A histidine sits in a loop of the target, at the tip of a helix, with a ring that can take part in hydrogen bonds and present a flat face to a partner. The target is an HPr domain-containing protein from Planctomycetales, and in HPr proteins such a histidine is classically the one that carries the phosphate. The binder is a minibinder of 70 residues. Every structure here is modelled, and every verdict on binding is a prediction drawn from the modelled interface, not a measurement.

Target sequence: METGNQPKATRAVEVKNPQGLHLRPGEAFARTASEFKSTIEVISGDRRVDGKSLLDIATLGASQGTQLEIEAHGPDAEVAVEVLAKIVETTSVDELTKEP

Starting binder sequence: NPSSKESERKRLRMKSNVMREGIDYVRKYGDRDILRYLMKELRELLKKHPKSKRLQRLAKELERVQKEMQ

The two are predicted to dock like this:
């Protein structure tokens, strides 16, 4: 029987993507997060959402410049927050969003 | 708890709006990965809110998009 305490990691990040954490960047985040064993949460102000859910992430309304925290609990928590932070801070996926 | 209920209604509305945007995105770009994700998440949302007419309409539309992409 395992303990209730697991490794924990947190990482503060700023959204660099002009479209924010919307459909395409949100999908990349959720898909990548789902590959980690740790539980993943994304915190924006008073909102805390499941980092493995595209819809949850997209509902944050995290536009460019928004400060977020990525929180992970589990055996790969430290690697998870590092990898996921890079997705939030990259602008390379914004070309896939629907902009007028 | 009124605050908790209001938060749940707001979250459902926001998720429904994102679902609408996602369906439009998939129709325009043919993104099968996002389509698969949306179908899974919409199914789960309908389990939680089976009487939501908006979710029911979104589900019919997403099914149509899926058939169009086959």
């Amino acid at each position: 029987m395992e303990t209730g305490n697991q490794p924990k990691a947190t990482r503060a990040v700023e959204v660099k993507n002009p479209q924010g954490l919307h459909l395409r960047p949100g999908e990349a985040f959720a898909r990548t997060a789902s590959e980690f064993k740790s539980t993943i949460e994304v915190i924006s102000g008073d909102r805390r959402v499941d980092g493995k859910s595209l819809l949850d992430i997209a509902t944050l309304g995290a536009s460019q410049g928004t400060q977020l925290e990525i929180e992970a609990h589990g055996p790969d928590a430290e690697v998870a927050v590092e990898v996921l932070a890079k997705i939030v801070e990259t602008t390379s996926v914004d070309e896939l969003t629907k902009e007028p | 708890n009124p605050s908790s209920k209001e938060s749940e209604r707001k979250r459902l509305r926001m998720k429904s709006n994102v679902m609408r945007e996602g369906i439009d995105y998939v129709r325009k770009y043919g993104d099968r990965d996002i389509l698969r994700y949306l179908m899974k998440e919409l199914r789960e949302l309908l389990k939680k809110h089976p009487k939501s007419k908006r979710l029911q309409r979104l589900a019919k539309e997403l099914e149509r998009v899926q058939k169009e992409m086959q």

The histidine is the target's H22. Beside it runs a helix whose exposed face offers L23, R24, E27, A30, R31 and S34. A second patch, L54, L55, D56, A58 and T59, follows the loop residues K52 and S53. The site is therefore greasy in the middle and polar or charged around it. The binder lays two helices across it. From helix 1, V18 packs against the target's L55, A58 and T59, M14 against T59, M19 against L55 and Y25 against L23, while K15 forms a salt bridge with D56. R11 sits near the target's R47, a like charge. From helix 2, I34 covers L23, R24 and E27, Y37 covers A30 and L54, L45 meets L55, and E41 hydrogen-bonds to S53 and the backbone of L54. In the loop between the helices, D31 pairs with R24.

The first round combines K15R, E21A, Y37W and E41D. Scoring the set suggests unchanged binding to the target, so the parent stays. In helix 1, R15 keeps the contact with the target's L55 and the salt bridge with D56, and A21 grazes L23 just as E21 does. In helix 2, W37 adds E27 and K52 to A30 and L54, while D41 trades the hydrogen bonds to S53 and the L54 backbone for one to the L55 backbone. Plausibly these gains and losses cancel.

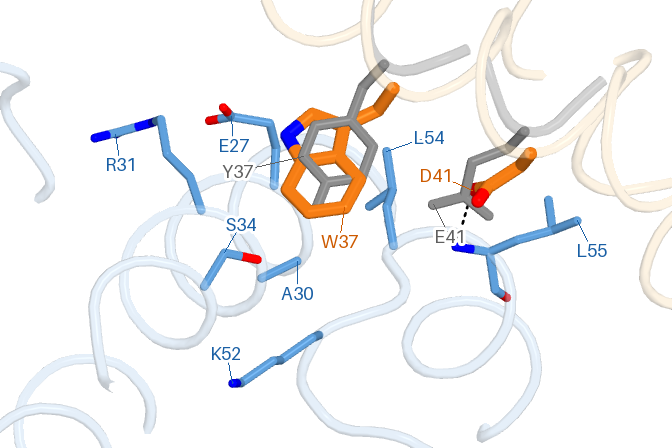
Y37W and E41D in helix 2, old side chains gray and new ones orange, near the target's E27, A30, K52, L54 and L55 in blue. The close-ups each come from a single predicted structure, whose polar contacts are dashed; a bond that most other predictions lack is treated as absent in the text.

The next round pairs two helix 2 replacements, I34V and E41Y. The variant is predicted to bind the target less strongly than the parent, which is kept. In the parent, I34 lies over the target's L23, R24 and E27, and E41 bonds to S53 and the L54 backbone. The variant settles into no dependable arrangement, so its own contacts cannot be read. Tyrosine is far bulkier than glutamate, which may crowd the spot by S53, but the two replacements are not separated.

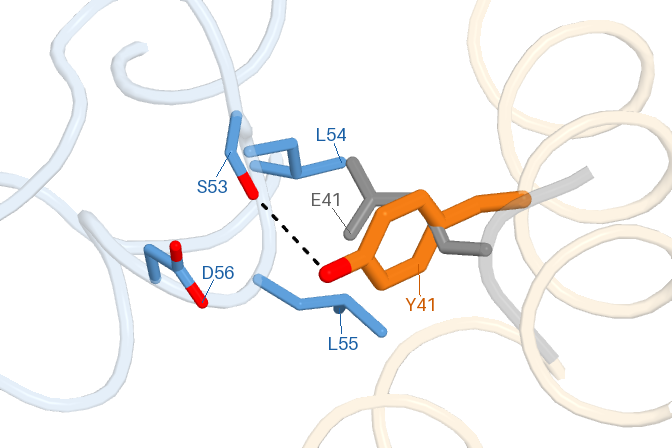
E41Y beside the target's S53, L54, L55 and D56.

The third round brings D31N, Y37F and L38V. The predicted verdict is unfavorable, and the parent remains. D31, in the loop, makes a salt bridge with the target's R24; Y37 packs against A30 and L54; L38 only brushes L54 and L55. No reliable placement emerges for the new side chains. Asparagine carries no charge to pair with R24, which is a likely contribution, though the other two replacements may share the blame.

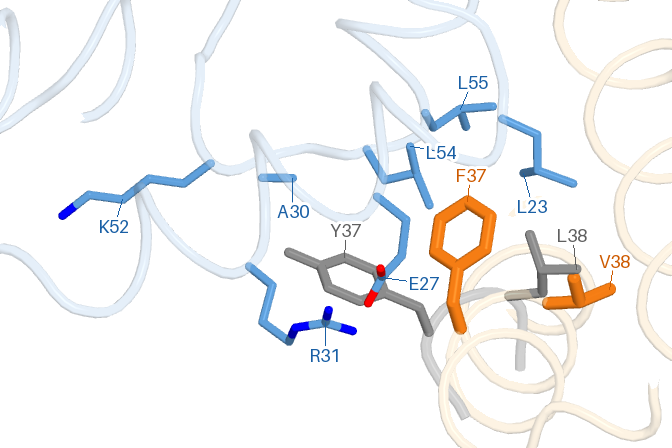
Y37F and L38V in helix 2, facing the target's A30, L54 and L55.

In round four, E41S and L45I change two helix 2 residues that face the target's L55. Predicted binding is preserved, and the parent is not replaced. S41 still packs against L55 but gives up the hydrogen bonds that E41 makes to S53 and the L54 backbone, and I45 touches L55 more lightly than L45 does. On contacts alone a loss would be expected; nothing in them explains why the prediction holds level.

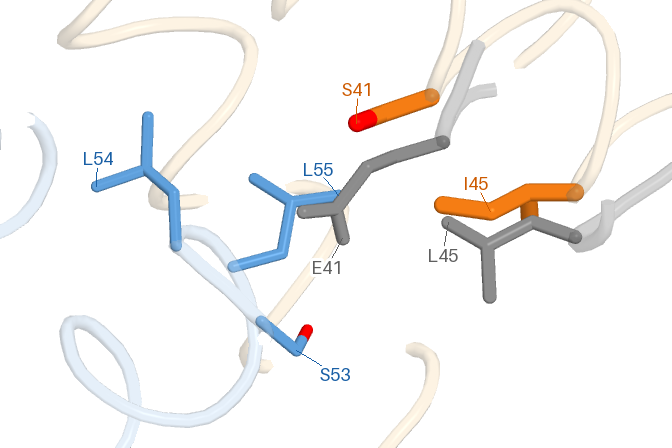
E41S and L45I next to the target's S53, L54 and L55.

Round five makes one replacement, I34L. Scoring it suggests better binding to the target, and this design becomes the parent. L34 keeps the contacts with the target's L23 and E27 but no longer packs on R24. Around it, Y25 now packs on R24, E21 on H22 and R11 on T59. Leucine and isoleucine are equally greasy and equal in size, so the difference probably lies in shape, which seems to let the neighbours settle closer.

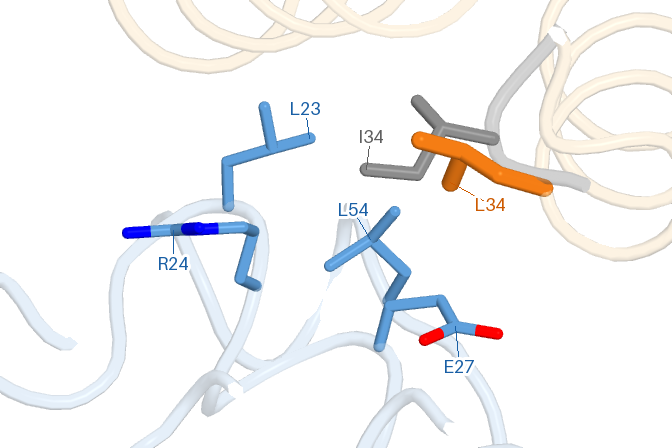
I34L against the target's L23, R24, E27 and L54.

Round six joins E21K in helix 1 to D31G in the loop. The variant is predicted to bind far less strongly than the parent, which stays. E21 now hydrogen-bonds to the target's H22 and packs on it; D31 in this parent merely grazes T97. Neither new residue has a trustworthy position. Lysine reverses the charge beside H22, a plausible source of trouble, but the glycine could matter as much, and the pair cannot be split.

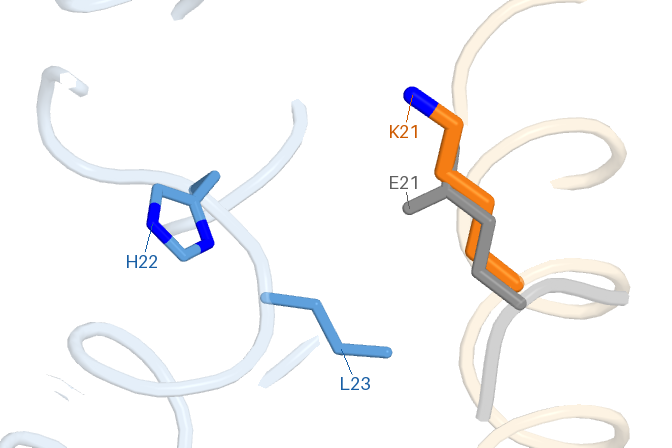
E21K beside the target's H22 and L23.

The seventh round tests D31F alone. The predicted verdict is strongly unfavorable, and the parent holds. D31 has only a faint contact with the target's T97 here, too little to account for so large a fall, and the variant's interface is not modelled reliably. Phenylalanine removes a negative charge from the neighbourhood of the basic R24, which may be part of the answer.

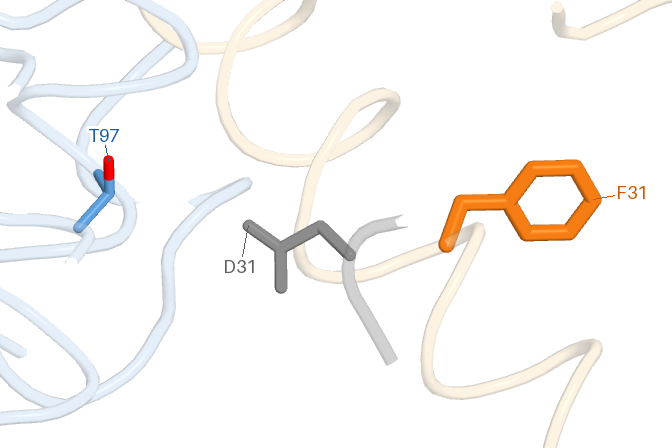
D31F, laid onto the earlier design's pose, near the target's T97.

Round eight makes three replacements: R11F, E21M and L38Y. Predicted binding is badly impaired, and the parent is retained. R11 packs on the target's T59, E21 bonds to H22, and L38 scarcely meets L54. The model gives no dependable contacts for the three newcomers. Methionine has no carboxylate with which to hold H22, a likely cost, yet two large aromatic rings arrive at the same time and any of the three could be responsible.

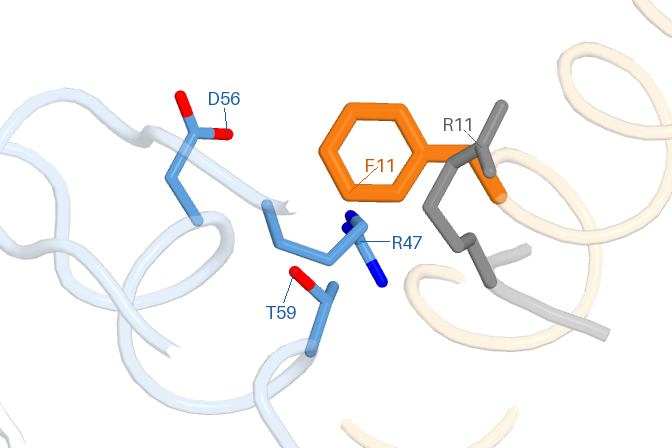
R11F near the target's R47, D56 and T59.

Round nine takes E21T, Y25E and L34K together. Scoring them suggests poorer binding to the target, so the parent carries on. Y25 packs on the target's L23 and R24, L34 on L23 and E27, and E21 bonds to H22. Once changed, none of these residues can be placed with confidence. Two of the replacements set a charged group where a largely nonpolar side chain covers L23, and burying charge against a greasy surface is usually costly. The share of each stays unknown.

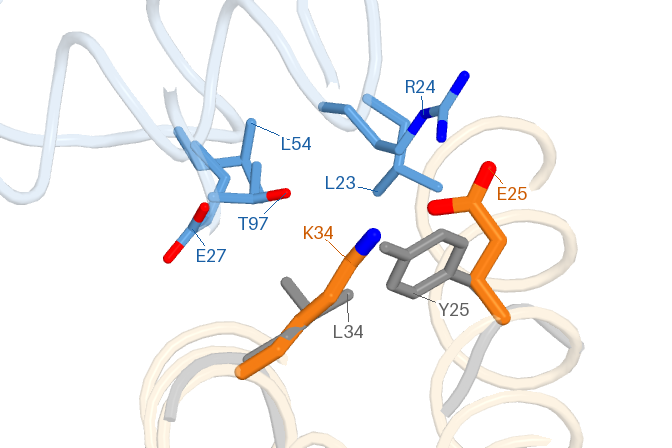
Y25E and L34K, laid onto the earlier design's pose, around the target's L23, R24 and E27.

Round ten combines S3L, R11M and Y37R. The variant is predicted to bind the target far more strongly than the parent, and it takes over that role. Position 3 touches nothing on the target before or after. M11 keeps the packing on T59 without a positive charge near R47. R37 packs on E27, A30 and L54, holds hydrogen bonds to S34 and the A30 backbone as Y37 did, and adds one to the K52 backbone. Nearby, E41 gains contacts with S53 and L54, while E21 loses its packing on H22. Arginine's length and several polar groups plausibly suit this mixed surface, though the gain belongs to the set.

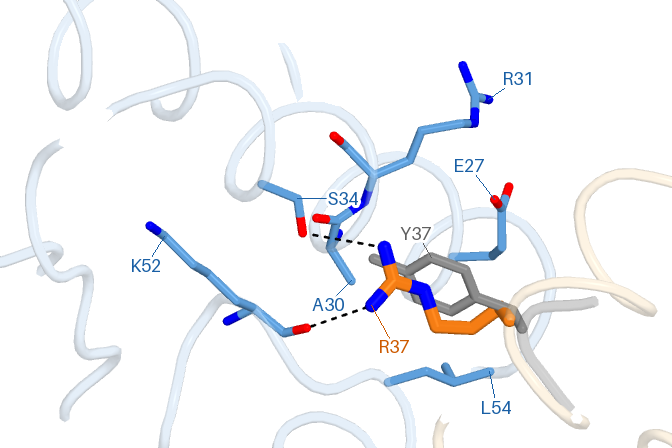
Y37R among the target's E27, A30, S34, K52 and L54.

Round eleven replaces three helix 2 residues: L34R, R37M and E41F. The predicted verdict is heavily unfavorable, and the parent stands. R37 and E41 supply hydrogen bonds to the target's S34 and S53 and to the backbones of A30, K52, L54 and L55, while L34 packs on E27. The variant offers no contacts that can be trusted. Methionine and phenylalanine cannot replace those hydrogen bonds, a probable reason for the drop, but L34R may add to it.

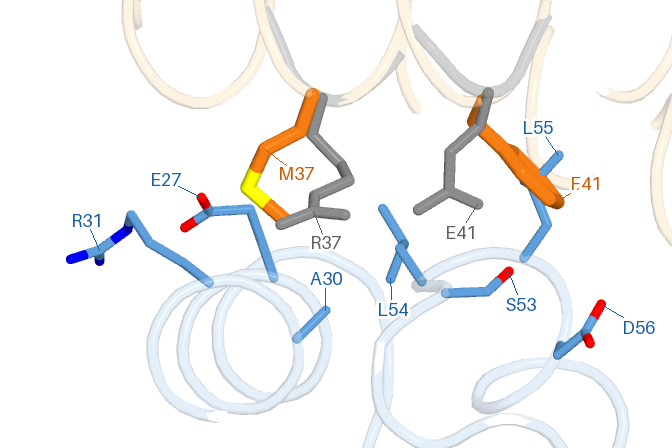
R37M and E41F, laid onto the earlier design's pose, by the target's A30, S53, L54 and L55.

Round twelve is M11L alone, in helix 1. Predicted binding is preserved, and the parent keeps its methionine. Either side chain packs on the target's T59. Both are uncharged, nonpolar and similar in size, so an even result is what the chemistry would lead one to expect.

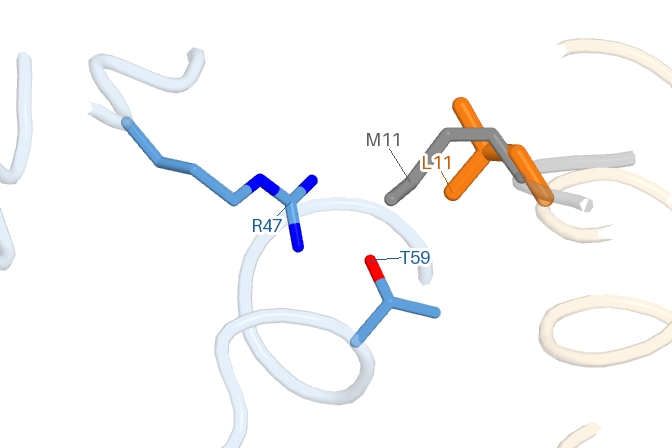
M11L near the target's R47 and T59.

Round thirteen pairs D33N, at the start of helix 2, with V65T in helix 3. Scoring the pair suggests better binding to the target, and it becomes the parent. D33 lightly touches the target's E27 and R31; N33 packs on R31. Position 65 stays clear of the target throughout, and V18 gains a contact with H22. Losing a negative charge close to E27 may help, although V65T has not been tested apart.

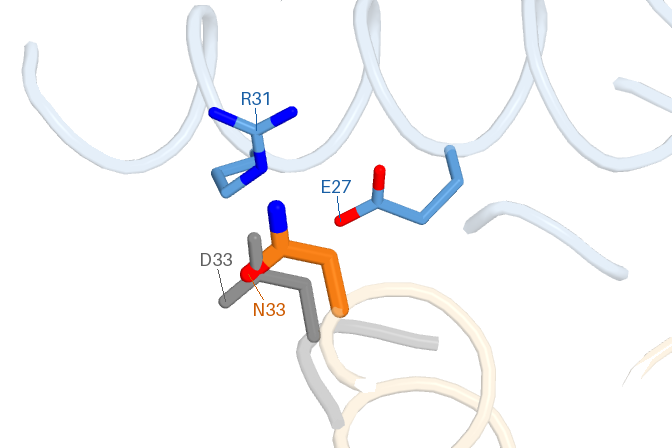
D33N beside the target's E27 and R31.

Round fourteen changes P2N, in the loose start of the chain. The variant is predicted to bind as strongly as the parent, which is left as it was. Neither residue reaches the target, which fits the lack of any effect.

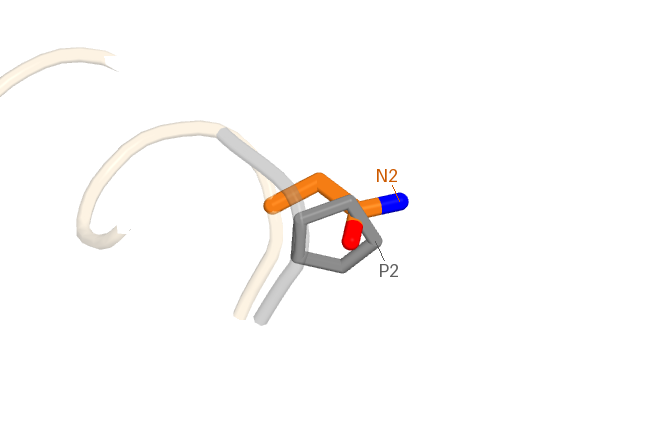
P2N, with no target residue close enough to be drawn.

Round fifteen tests E21H alone. The predicted verdict is unfavorable, and the parent keeps its glutamate. E21 hydrogen-bonds to the target's H22; H21 loses that bond and only skims L23. V18 also drops its contact with H22, and R37 its hydrogen bond to the A30 backbone. Histidine is not the negatively charged partner that glutamate is, which probably explains part of the loss.

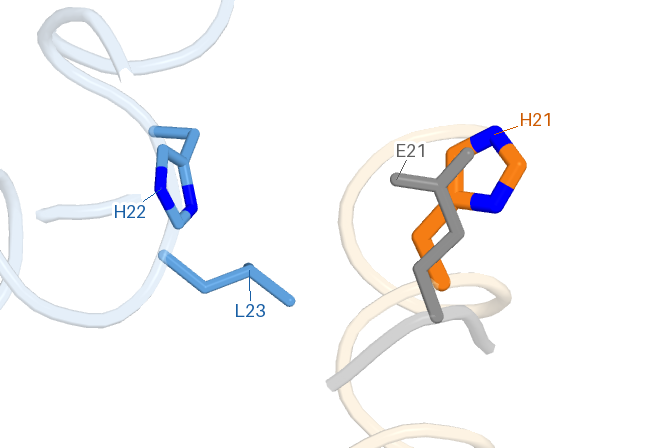
E21H facing the target's H22 and L23.

Round sixteen gathers M11Y, M14H, N33E and E41F. Predicted binding is severely impaired, and the parent remains. M11 and M14 pack on the target's T59, N33 on R31, and E41 bonds to S53 and the backbones of L54 and L55. The replacements have no well-defined contacts. Phenylalanine cannot make E41's hydrogen bonds, a likely factor, but with four changes at once the damage cannot be apportioned.

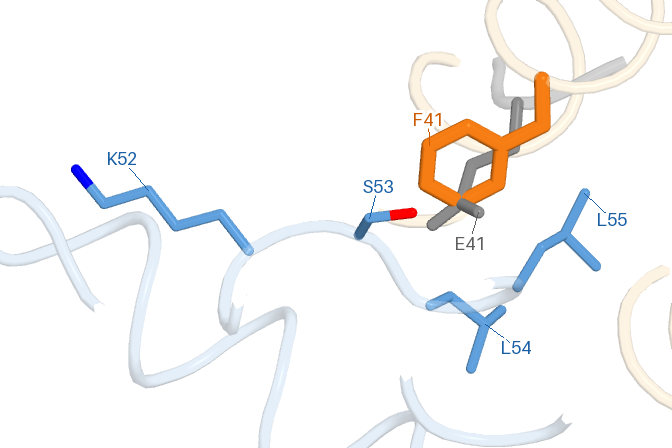
E41F near the target's K52, S53, L54 and L55.

Round seventeen brings V18I, R20Q, Y25I and K67R. Scoring them suggests better binding to the target, and the set is carried forward as the parent. I18 packs on L23, L55, A58 and T59, giving up V18's touch on H22. I25 still covers L23 and R24 but lacks the hydrogen bond Y25 makes to R24. Y29 and D31 now pack on R24, and positions 20 and 67 meet nothing on the target. Isoleucine's extra bulk over valine probably helps at 18, though no single replacement can claim the gain.

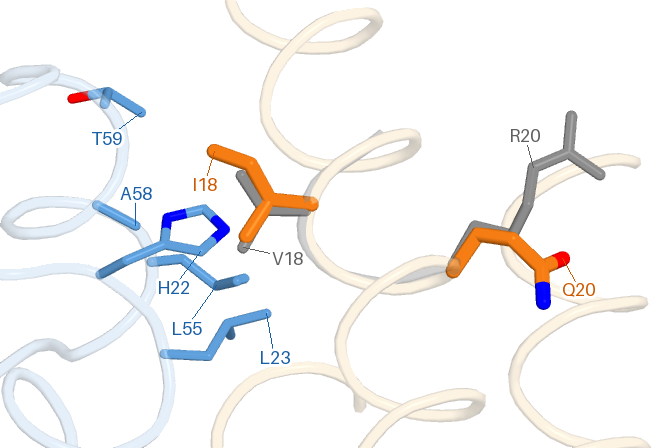
V18I and R20Q in helix 1, near the target's H22, L23, L55, A58 and T59.

Round eighteen combines I18F, E21K, I25V and R37P. The variant is predicted to bind far less strongly than the parent, which is kept. I18 and I25 cover the target's L23 and its neighbours, E21 bonds to H22, and R37 bonds to S34 and the backbones of A30 and K52. None of that can be confirmed in the variant. Proline tends to break a helix and has none of arginine's hydrogen-bonding groups, a strong suspect among four.

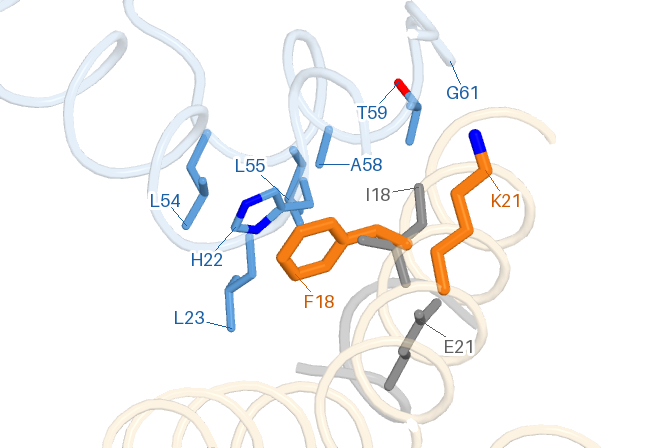
I18F and E21K around the target's H22, L23, L55, A58 and T59.

Round nineteen pairs I18F with L34Y. The predicted verdict is again strongly unfavorable, and the parent is unchanged. I18 packs on the target's L23, L55, A58 and T59, and L34 on L23 and E27; the aromatic versions find no settled position. Rings at both places may be too bulky for the close packing around L23, but the two are not tested apart.

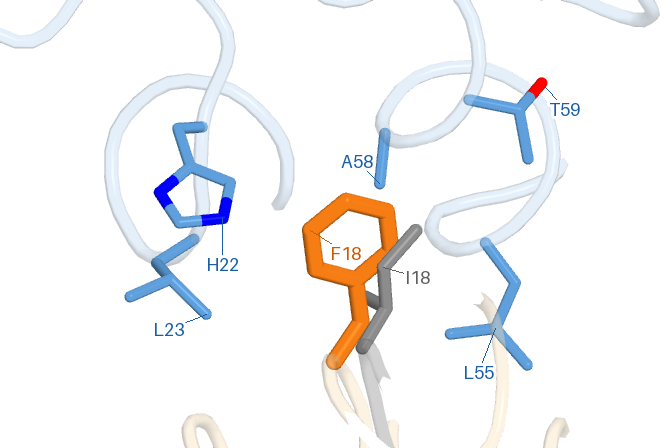
I18F near the target's H22, L23, L55, A58 and T59.

The best design is thus the parent that emerges from round seventeen, predicted to bind far better than the starting binder. It carries S3L, R11M, V18I, R20Q, Y25I, D33N, I34L, Y37R, V65T and K67R.

Final binder sequence: NPLSKESERKMLRMKSNIMQEGIDIVRKYGDRNLLRRLMKELRELLKKHPKSKRLQRLAKELERTQREMQ

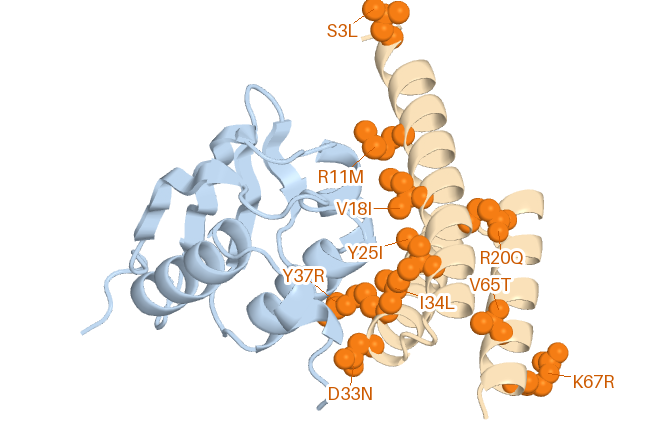
The whole final complex, target pale blue and binder pale orange, with the side chains that differ from the start as orange spheres.

For this target, the predictions favor a nonpolar core ringed by well-matched polar contacts. Positions 18, 25 and 34 cover L23 and its surroundings and call for aliphatic side chains. Leucine at 34 has the clearest support, since it wins alone, while sets that put valine, lysine, arginine or tyrosine there all fare worse. Isoleucine at 18 and 25 arrives in a winning set, and phenylalanine at 18 appears only in losing ones. Position 11, by T59, accepts methionine or leucine equally.

Around that core, glutamate at 21 suits H22 once the contact has formed; histidine there loses on its own, although alanine is tolerated in the starting context. Aspartate at 31, near R24, is worth keeping: phenylalanine alone is very costly, and sets with asparagine or glycine also lose. Arginine at 37 reaches S34 and the backbones of A30 and K52, and comes with the largest gain, though in company. Glutamate at 41 serves S53 and the backbones of L54 and L55; aspartate and serine pass in early sets, but aromatic residues appear only in losing ones. Lysine at 15 pairs with D56, and arginine seems able to do the same.

What the predictions advise against is charge placed over L23, aromatic bulk at 18, 34 or 41, and the loss of the acids facing H22 and R24. Changes far from the target, such as P2N, can be expected to matter little.